# Shaping a nanobody against an EthD family reductase

Our target was an EthD family reductase from bacteria, with this sequence: MIRVSVLYPASEGKKFDVDYYKNKHMKLATERLKPFGLIRTEVDKGVAGGTPGAAAPYVAACHFYFNAIADFQKGMGTHGKELIADIPNYTNIQPQIQISEIIG

Our starting binder was a nanobody of 113 residues: QVQLVESGGGLVQPGRSLRLSCAASGYINSLAIMAWYRQAPGKQRELVASILSNLPLEYADSVKGRFTISRDNGKNTVYLQMNSLKPEDTAVYYCNVLSDDYWGQGTQVTVSS

The two are predicted to dock like this:
């Protein structure tokens, strides 16, 4: 099982529309990727950093779960343009992506 | 504003290899999907390969197993390694950034005896 994480780093002067992200973007992404073996999604709002008083390093994140990376590759090969083109509708933050194998 | 410059095209014999490069200048979103397209005379432009970050997304069926798309870490350069070239691969090859619809000027690949 793999997890695809999309992380939005906190940055001064940047905006993130949580309502659009949760209710529009992630709904669209789920709908487009479900036929390609998407198992589930998680949508996160940053709360705090790991040290006392620290702000969250990421204002928001999402996670997509697939059995195999090939499923994600097919889904993004088919719908990736549409999904990435929607990003400016909710943020001007440059996202980071990590693809992880779940080993525990 | 982004400018794309393709290079590496040429005239080669069937069975040989070429490596195309697409150098991007200017700002490109870190999640931008970059792609190679090709257009043969009298045909529509077709997708050859696409890549998100360092992860290839898709290849045209006609090039699977022969072509490899890759992206240089720390540079905005995308490559297309083309092995076992056939006359059917003759086309102008274009680089593209899908999220912002940027296109390069193209590089000619001719595969002929």
């Amino acid at each position: 099982m793999i997890r695809v994480s999309v992380l939005y780093p906190a940055s001064e002067g940047k905006k993130f529309d949580v309502d659009y992200y949760k209710n529009k973007h992630m709904k669209l992404a789920t709908e487009r990727l479900k036929p390609f073996g998407l198992i589930r999604t998680e949508v996160d709002k940053g709360v705090a950093g790991g040290t006392p008083g620290a702000a969250a390093p990421y204002v928001a994140a999402c996670h997509f779960y697939f059995n195999a990376i090939a499923d994600f590759q097919k889904g993004m090969g088919t719908h990736g343009k549409e999904l990435i083109a929607d990003i400016p509708n909710y943020t001007n933050i440059q996202p980071q992506i990590q693809i992880s194998e779940i080993i525990g | 504003q982004v400018q794309l410059v393709e290079s590496g095209g040429g005239l080669v014999q069937p069975g040989r290899s070429l490596r195309l490069s697409c150098a991007a200048s200017g700002y490109i979103n870190s999640l931008a999907i970059m792609a190679w397209y090709r257009q043969a005379p009298g045909k529509q432009r077709e997708l050859v390969a696409s890549i998100l970050s360092n992860l290839p997304l898709e290849y045209a069926d006609s090039v699977k197993g022969r072509f490899t798309i890759s992206r240089d870490n720390g540079k905005n350069t995308v490559y297309l390694q083309m092995n076992s070239l056939k006359p059917e691969d003759t086309a102008v090859y274009y680089c593209n950034v899908l999220s912002d619809d940027y296109w390069g000027q193209g590089t000619q690949v001719t595969v002929s005896s």

Residues are numbered sequentially along each chain, so the nanobody's positions follow no antibody scheme. Every structure here came from a model, and every effect on binding was predicted by scoring those structures, with nothing measured.

Let's begin with the site. On one side were the target's helical residues I69, F72, Q73, M76, G77, G80, K81, I84 and I87. On the other were its strand residues V6, Q96, I97 and I99, along with Q94 and P95 in a loop.

In the starting binder, CDR1 reached from the target's Q94, P95 and I97 across to G80 and I84. CDR2 lay along the helical stretch from I69 to G77, and CDR3 met the target's K81. A script chose the edits, and each trial was built on and compared with the best design so far, which I'll call the parent sequence.

## CDR1, between strand and helix

The first trial made two edits in CDR1, Y27N and S30Q, and the result was superior by the score. The binder's Y27 had rested against target Q94 and hydrogen-bonded to it, whereas the smaller asparagine only grazed it. Meanwhile, S30 had hydrogen-bonded to the target's loop at Q94 and P95. Glutamine in its place lay against target Q96 and formed a hydrogen bond to the backbone of I97.

The longer side chain plausibly helped by reaching the strand, where backbone groups can offer a well-ordered partner, although this trial could not separate the two edits. Both went into the parent sequence.

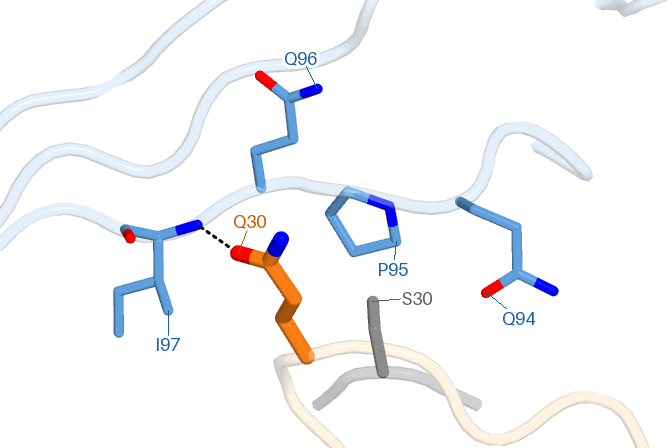
The binder's S30Q edit, with the old side chain in gray, the new one in orange, and target Q94, P95, Q96 and I97 in blue. These views use one predicted model apiece and draw its polar contacts as dashes; some don't hold up in repeat predictions, and the text doesn't count them.

Next came I33F, also in CDR1, which was computed to be unfavorable. Isoleucine had fitted against the target's G80 and I84, but phenylalanine kept only I84. Elsewhere in the loop, the binder's Q30 left target Q96 and I97 for Q94, and its L31 lost target P95. A glycine leaves a shallow patch on a helix, and the ring may have been too bulky to sit there without displacing its neighbors. I33 stayed.

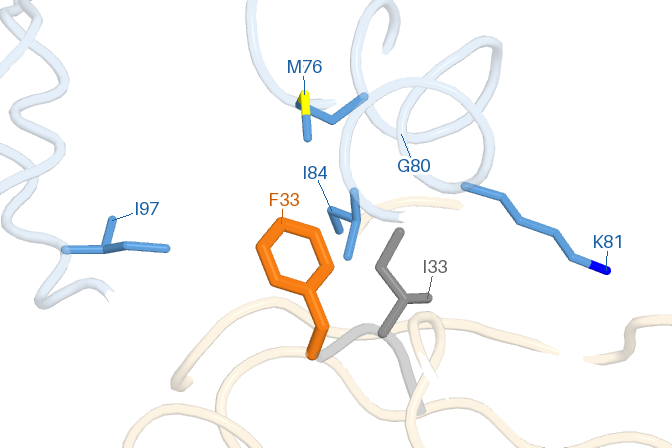
The binder's I33F edit beside target M76, G80, K81, I84 and I97.

## CDR2 and CDR3 along the helical face

The third trial paired L55P in CDR2 with L98I in CDR3, and it was far inferior by the score. In the parent sequence, L55 had nestled among the target's I69, F72 and Q73, while L98 only brushed target K81. The variant could not be placed reliably on the target, so I have no new contacts to describe. Proline is a reasonable suspect, since it shortens the side chain and constrains the backbone, but it was not tested alone. Neither edit was kept.

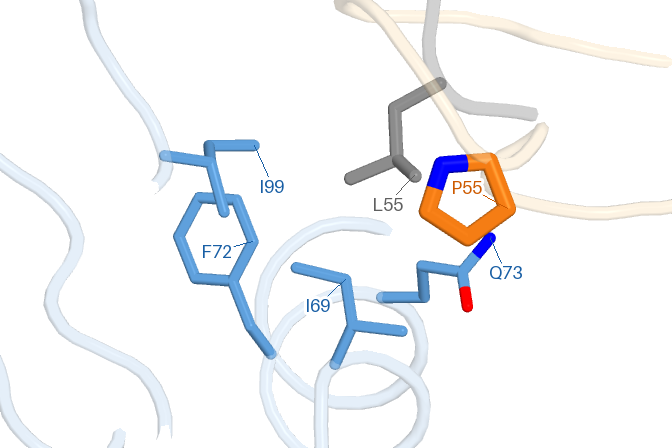
The binder's L55P edit, with the variant overlaid on the earlier pose, near target I69, F72, Q73 and I99.

One position along in CDR2, P56A was inferior by the score. Proline and alanine both made a backbone hydrogen bond to the target's Q73, so the contacts did not explain the difference. Perhaps the proline ring held the loop in a useful shape, which the more flexible alanine did less well. The parent sequence retained P56.

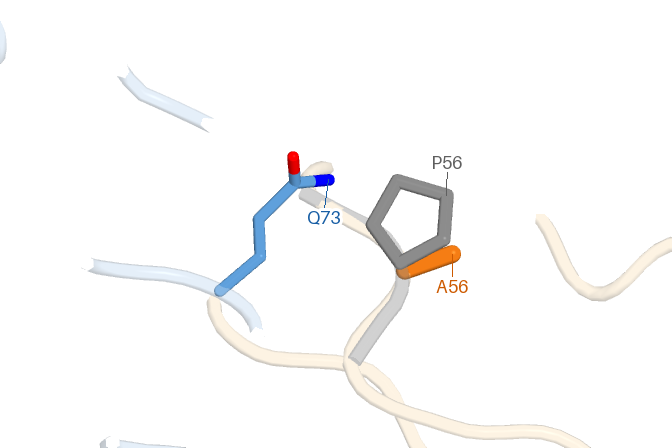
The binder's P56A edit next to target Q73.

In CDR3, the fifth trial combined L98N and S99D, a pair computed to be favorable. Position 98 merely traded a glancing contact with target K81 for one with I84. At position 99, however, a serine that had hardly reached target I84 became an aspartate that lay against K81 and formed a salt bridge with it.

A negative carboxylate suits a positive lysine, making that bridge the likeliest explanation, though replacing a little-used hydrophobic leucine may also have helped. Both edits were carried forward.

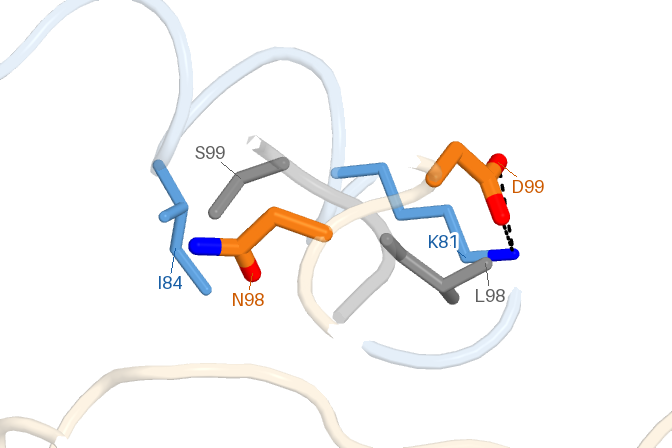
The binder's S99D and L98N edits near target K81 and I84, with the old binder overlaid on the new pose.

Back in CDR2, the single edit L57S was computed to be strongly unfavorable. Leucine had covered the target's Q73, M76 and G77, whereas serine reached only Q73, and the binder shifted on the target. Its N29 picked up target I84, and its L55 gained a backbone hydrogen bond to Q73. But the binder's Q30, L31 and I33 lost their packing against target Q96, P95 and G80, respectively.

Notice how far the effect of this edit spread. I would infer that the leucine helped seat the whole binder, by covering a flat stretch of helix that a small polar residue could not. L57 was retained.

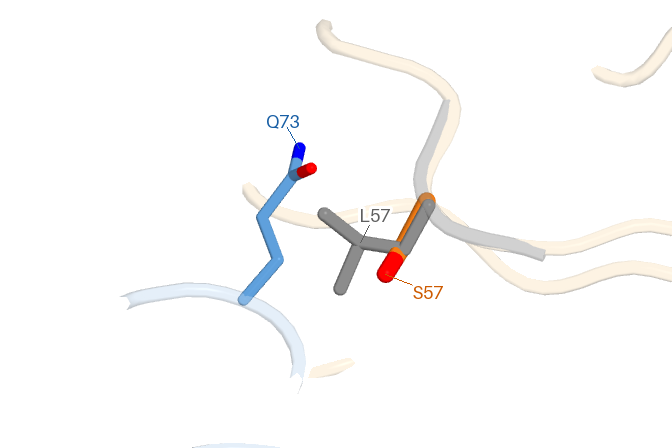
The binder's L57S edit beside target Q73, with the old binder superimposed on the new pose.

## The surface around target F72 and M76

The seventh trial tested L55I in CDR2 and came out inferior by the score. Where leucine had touched the target's I69, F72 and Q73, isoleucine kept Q73 and met the target's I99, giving up I69 and F72. These side chains are the same size, but isoleucine branches closer to the backbone, which apparently directed its bulk away from the helical patch. The edit was dropped.

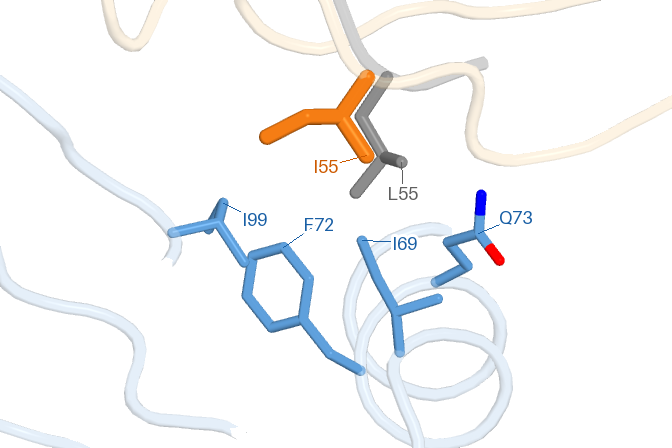
The binder's L55I edit among target I69, F72, Q73 and I99.

What about L52F, in the same loop? It was computed to be unfavorable. Phenylalanine preserved the leucine's contacts with target F72 and M76 and added I84 and I97, while the binder's Q30 lost its packing against target Q96. So touching more of the target did not make a better design. The ring may have crowded the space beside CDR1, and the parent sequence kept its leucine.

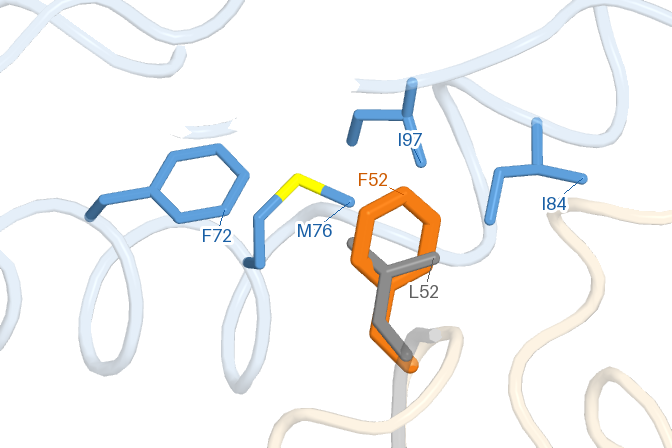
The binder's L52F edit with target F72, M76, I84 and I97.

The ninth trial made L31V in CDR1 and L52V in CDR2, and by the score it was inferior to the parent sequence. At position 31, valine still met the target's P95 and I97 but no longer reached V6. At position 52, it lost target F72 and M76 and found no lasting partner. Both side chains remained hydrophobic, so the likely problem was reach, at either position or both. Neither valine was adopted.

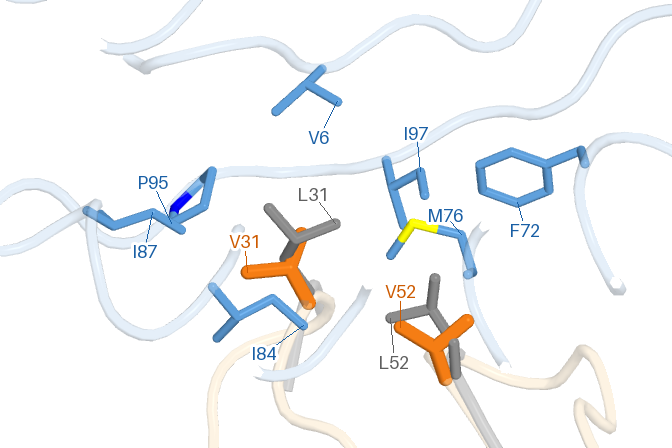
The binder's L31V and L52V edits, with target residues including V6, F72, M76, P95 and I97.

Then L52I in CDR2 arrived with N98D in CDR3, and the combination was computed to be unfavorable. Isoleucine replaced the leucine's close fit against target F72 and M76 with faint contacts to M76, I84 and I97. The binder's L57 also lost target G77. Position 98 skimmed target I84 as before, and its new charge made no salt bridge. The contacts pointed toward looser CDR2 packing, without ruling out a cost from the charge, and both edits were discarded.

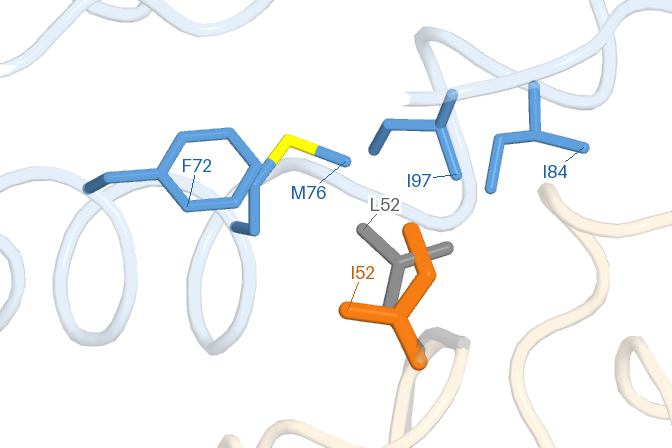
The binder's L52I edit facing target F72, M76, I84 and I97.

## In and around the CDR1 and CDR2 contacts

The eleventh trial brought N29D and I33V into CDR1 and proved far inferior by the score. The binder's N29 had lain against target Q94 and P95, and its I33 against G80, K81 and I84. With the edits, the model gave no trustworthy arrangement of the complex. A new charge beside the target's loop could have been costly, as could a shorter side chain against the helix, but that remained conjecture. The parent sequence was unchanged.

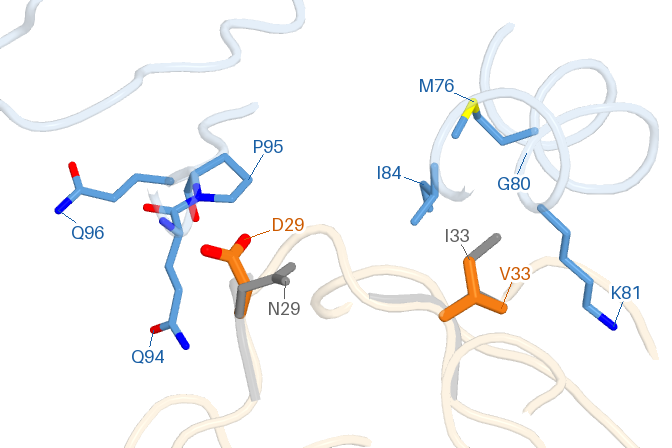
The binder's I33V and N29D edits, with the variant overlaid on the earlier pose, near target residues including G80, K81, I84, Q94 and P95.

In CDR2, S53A and L55F together were computed to be unfavorable. Position 53 had no persistent contact with the target as either serine or alanine. At position 55, phenylalanine held on to target I69 and Q73 but exchanged F72 for the target's I99. Recall that isoleucine here also lost F72. That shared loss suggested that leucine's fit against the aromatic ring mattered, although S53A might have had its own effect on the loop. Both edits were set aside.

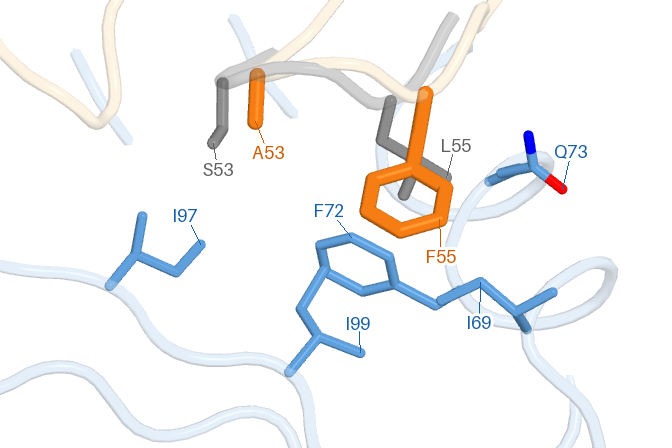
The binder's L55F and S53A edits alongside target I69, F72, Q73, I97 and I99.

The thirteenth trial, M34W in CDR1, was superior by the score. Neither methionine nor tryptophan made sustained contact with the target, so the contacts offered no explanation. This position commonly points into a nanobody's core, and the larger ring may have supported CDR1 from behind. Whatever the mechanism, the edit was made alone, so the gain belonged to it. W34 joined the parent sequence.

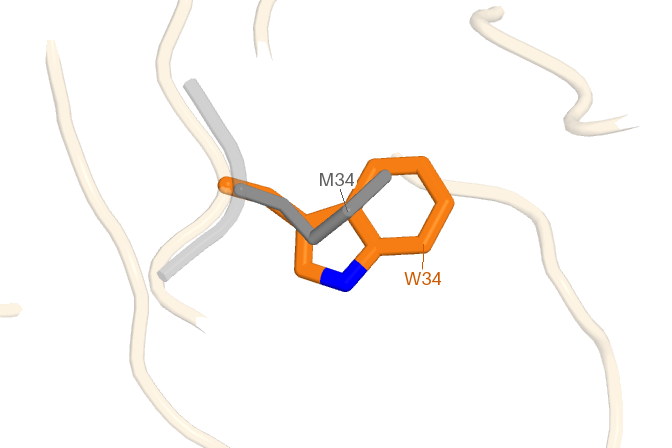
The binder's M34W edit, with no target residue close enough to be drawn.

With Q30N in CDR1 and L52I in CDR2, the next design was inferior by the score. Glutamine had reached the target's Q96 and the backbone of I97. The shorter asparagine instead settled against target Q94 and P95 and hydrogen-bonded to both, much as the original serine had. The binder's I28 gained a backbone hydrogen bond to target Q94, while its N29 lost contact with that residue.

At position 52, isoleucine again gave up target F72 and only brushed M76 and I84. The new hydrogen bonds evidently did not make up for the combined losses, and neither edit went forward.

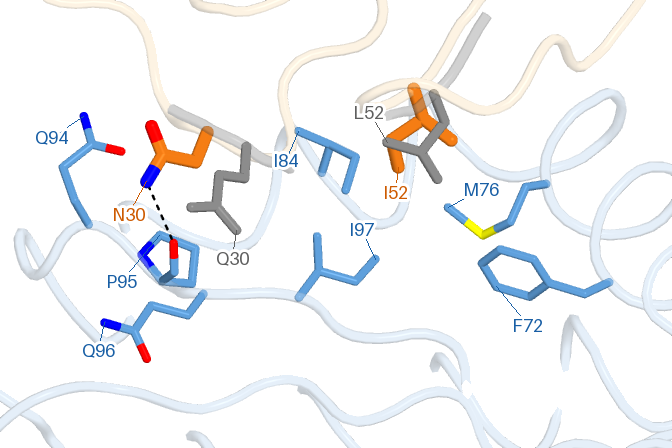
The binder's Q30N and L52I edits with target F72, M76, I84 and Q94 through I97.

## Polar contacts at target Q94, K81 and Q73

The fifteenth trial combined N27T in CDR1 with D99R in CDR3 and was computed to be unfavorable. In the parent sequence, N27 by now made a hydrogen bond to target Q94, a residue that threonine scarcely reached. Arginine at position 99 lost the aspartate's salt bridge to target K81 and found no stable contact in its place. A positive side chain is a poor partner for lysine, but either lost interaction could have contributed. N27 and D99 remained.

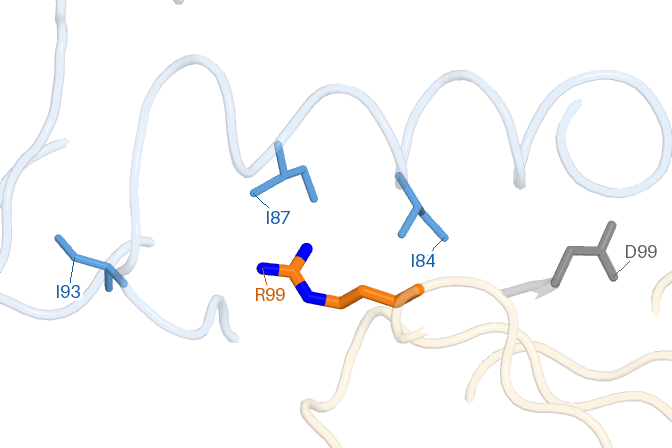
The binder's D99R edit with target I84, I87 and I93, the old binder overlaid on the new pose.

P56M in CDR2 and D99Q in CDR3 came next, giving a design far inferior by the score. Previously, the backbone of the binder's P56 had bonded to target Q73, and its D99 had paired with K81. No dependable placement emerged for the variant. Methionine lacks proline's backbone constraint and glutamine lacks aspartate's charge, so the result agreed with earlier trials at these positions without showing which mattered more. Neither edit was retained.

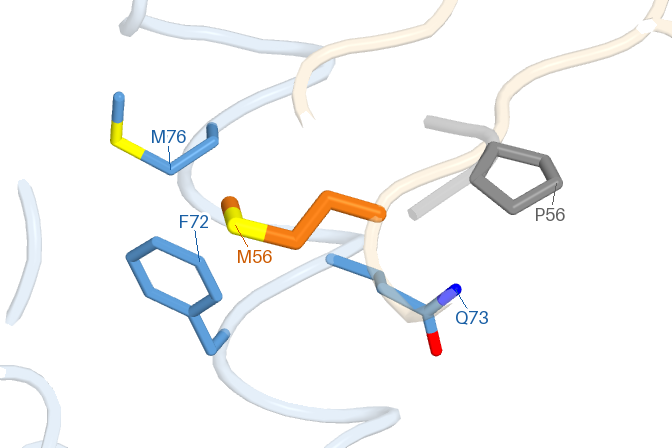
The binder's P56M edit, with the variant superimposed on the earlier pose, beside target F72, Q73 and M76.

## The hydrophobic surface between helix and strand

The seventeenth trial made L31G in CDR1 and L52M in CDR2, which were computed to be strongly unfavorable. L31 had been resting on the target's I84 and P95, whereas glycine made only slight contact with I84 and I97. Methionine at position 52 kept target F72 but lost M76. Elsewhere, the binder's N98 settled against target I84, and its L55 lost a contact it had acquired with the target's I99.

Glycine removes a side chain and loosens the backbone, which probably compounded the thinner packing at position 52. Both edits were rejected.

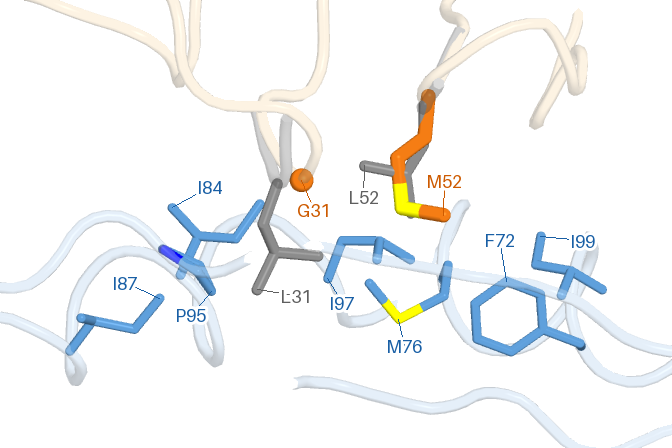
The binder's L31G and L52M edits, with target residues including F72, M76, I84, P95 and I97.

## The whole interface

The best design overall carried Y27N, S30Q, M34W, L98N and S99D, giving this sequence: QVQLVESGGGLVQPGRSLRLSCAASGNINQLAIWAWYRQAPGKQRELVASILSNLPLEYADSVKGRFTISRDNGKNTVYLQMNSLKPEDTAVYYCNVNDDDYWGQGTQVTVSS

It was far superior to the starting design by the score, and its interface was predicted with moderate confidence. Alongside the contacts from its three CDRs, the binder's framework residue Y37 hydrogen-bonded to target K81.

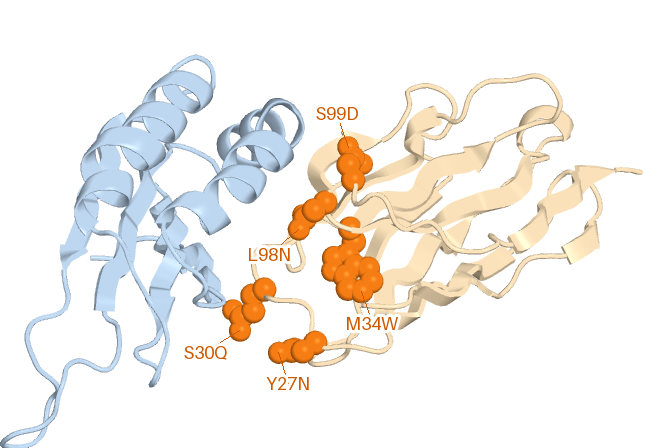
The whole final complex, with the target in pale blue, the binder in pale orange, and side chains that differ from the start as orange spheres.

So what did this target want from a binder? The predictions favored a closely fitted aliphatic center: the binder's L52 against target F72 and M76, L55 against I69 and F72, L57 across Q73, M76 and G77, and I33 over G80 and I84. The binder's L31, against target I84 and P95, appeared to belong with them, though it was only edited in pairs.

Around that center, they favored designs with a glutamine at binder position 30, long enough to reach the backbone of target I97, an asparagine at 27 beside target Q94, and an aspartate at 99 opposite target K81. They also preferred proline at 56 and tryptophan at 34, possibly as supports for the loops.

The changes to avoid, by these predictions, were aromatic rings at binder positions 33, 52 and 55, shorter or differently branched replacements for the central leucines, and loss of the negative charge at 99. Among edits made alone, the one computed to cost most was a small polar side chain in place of the binder's L57.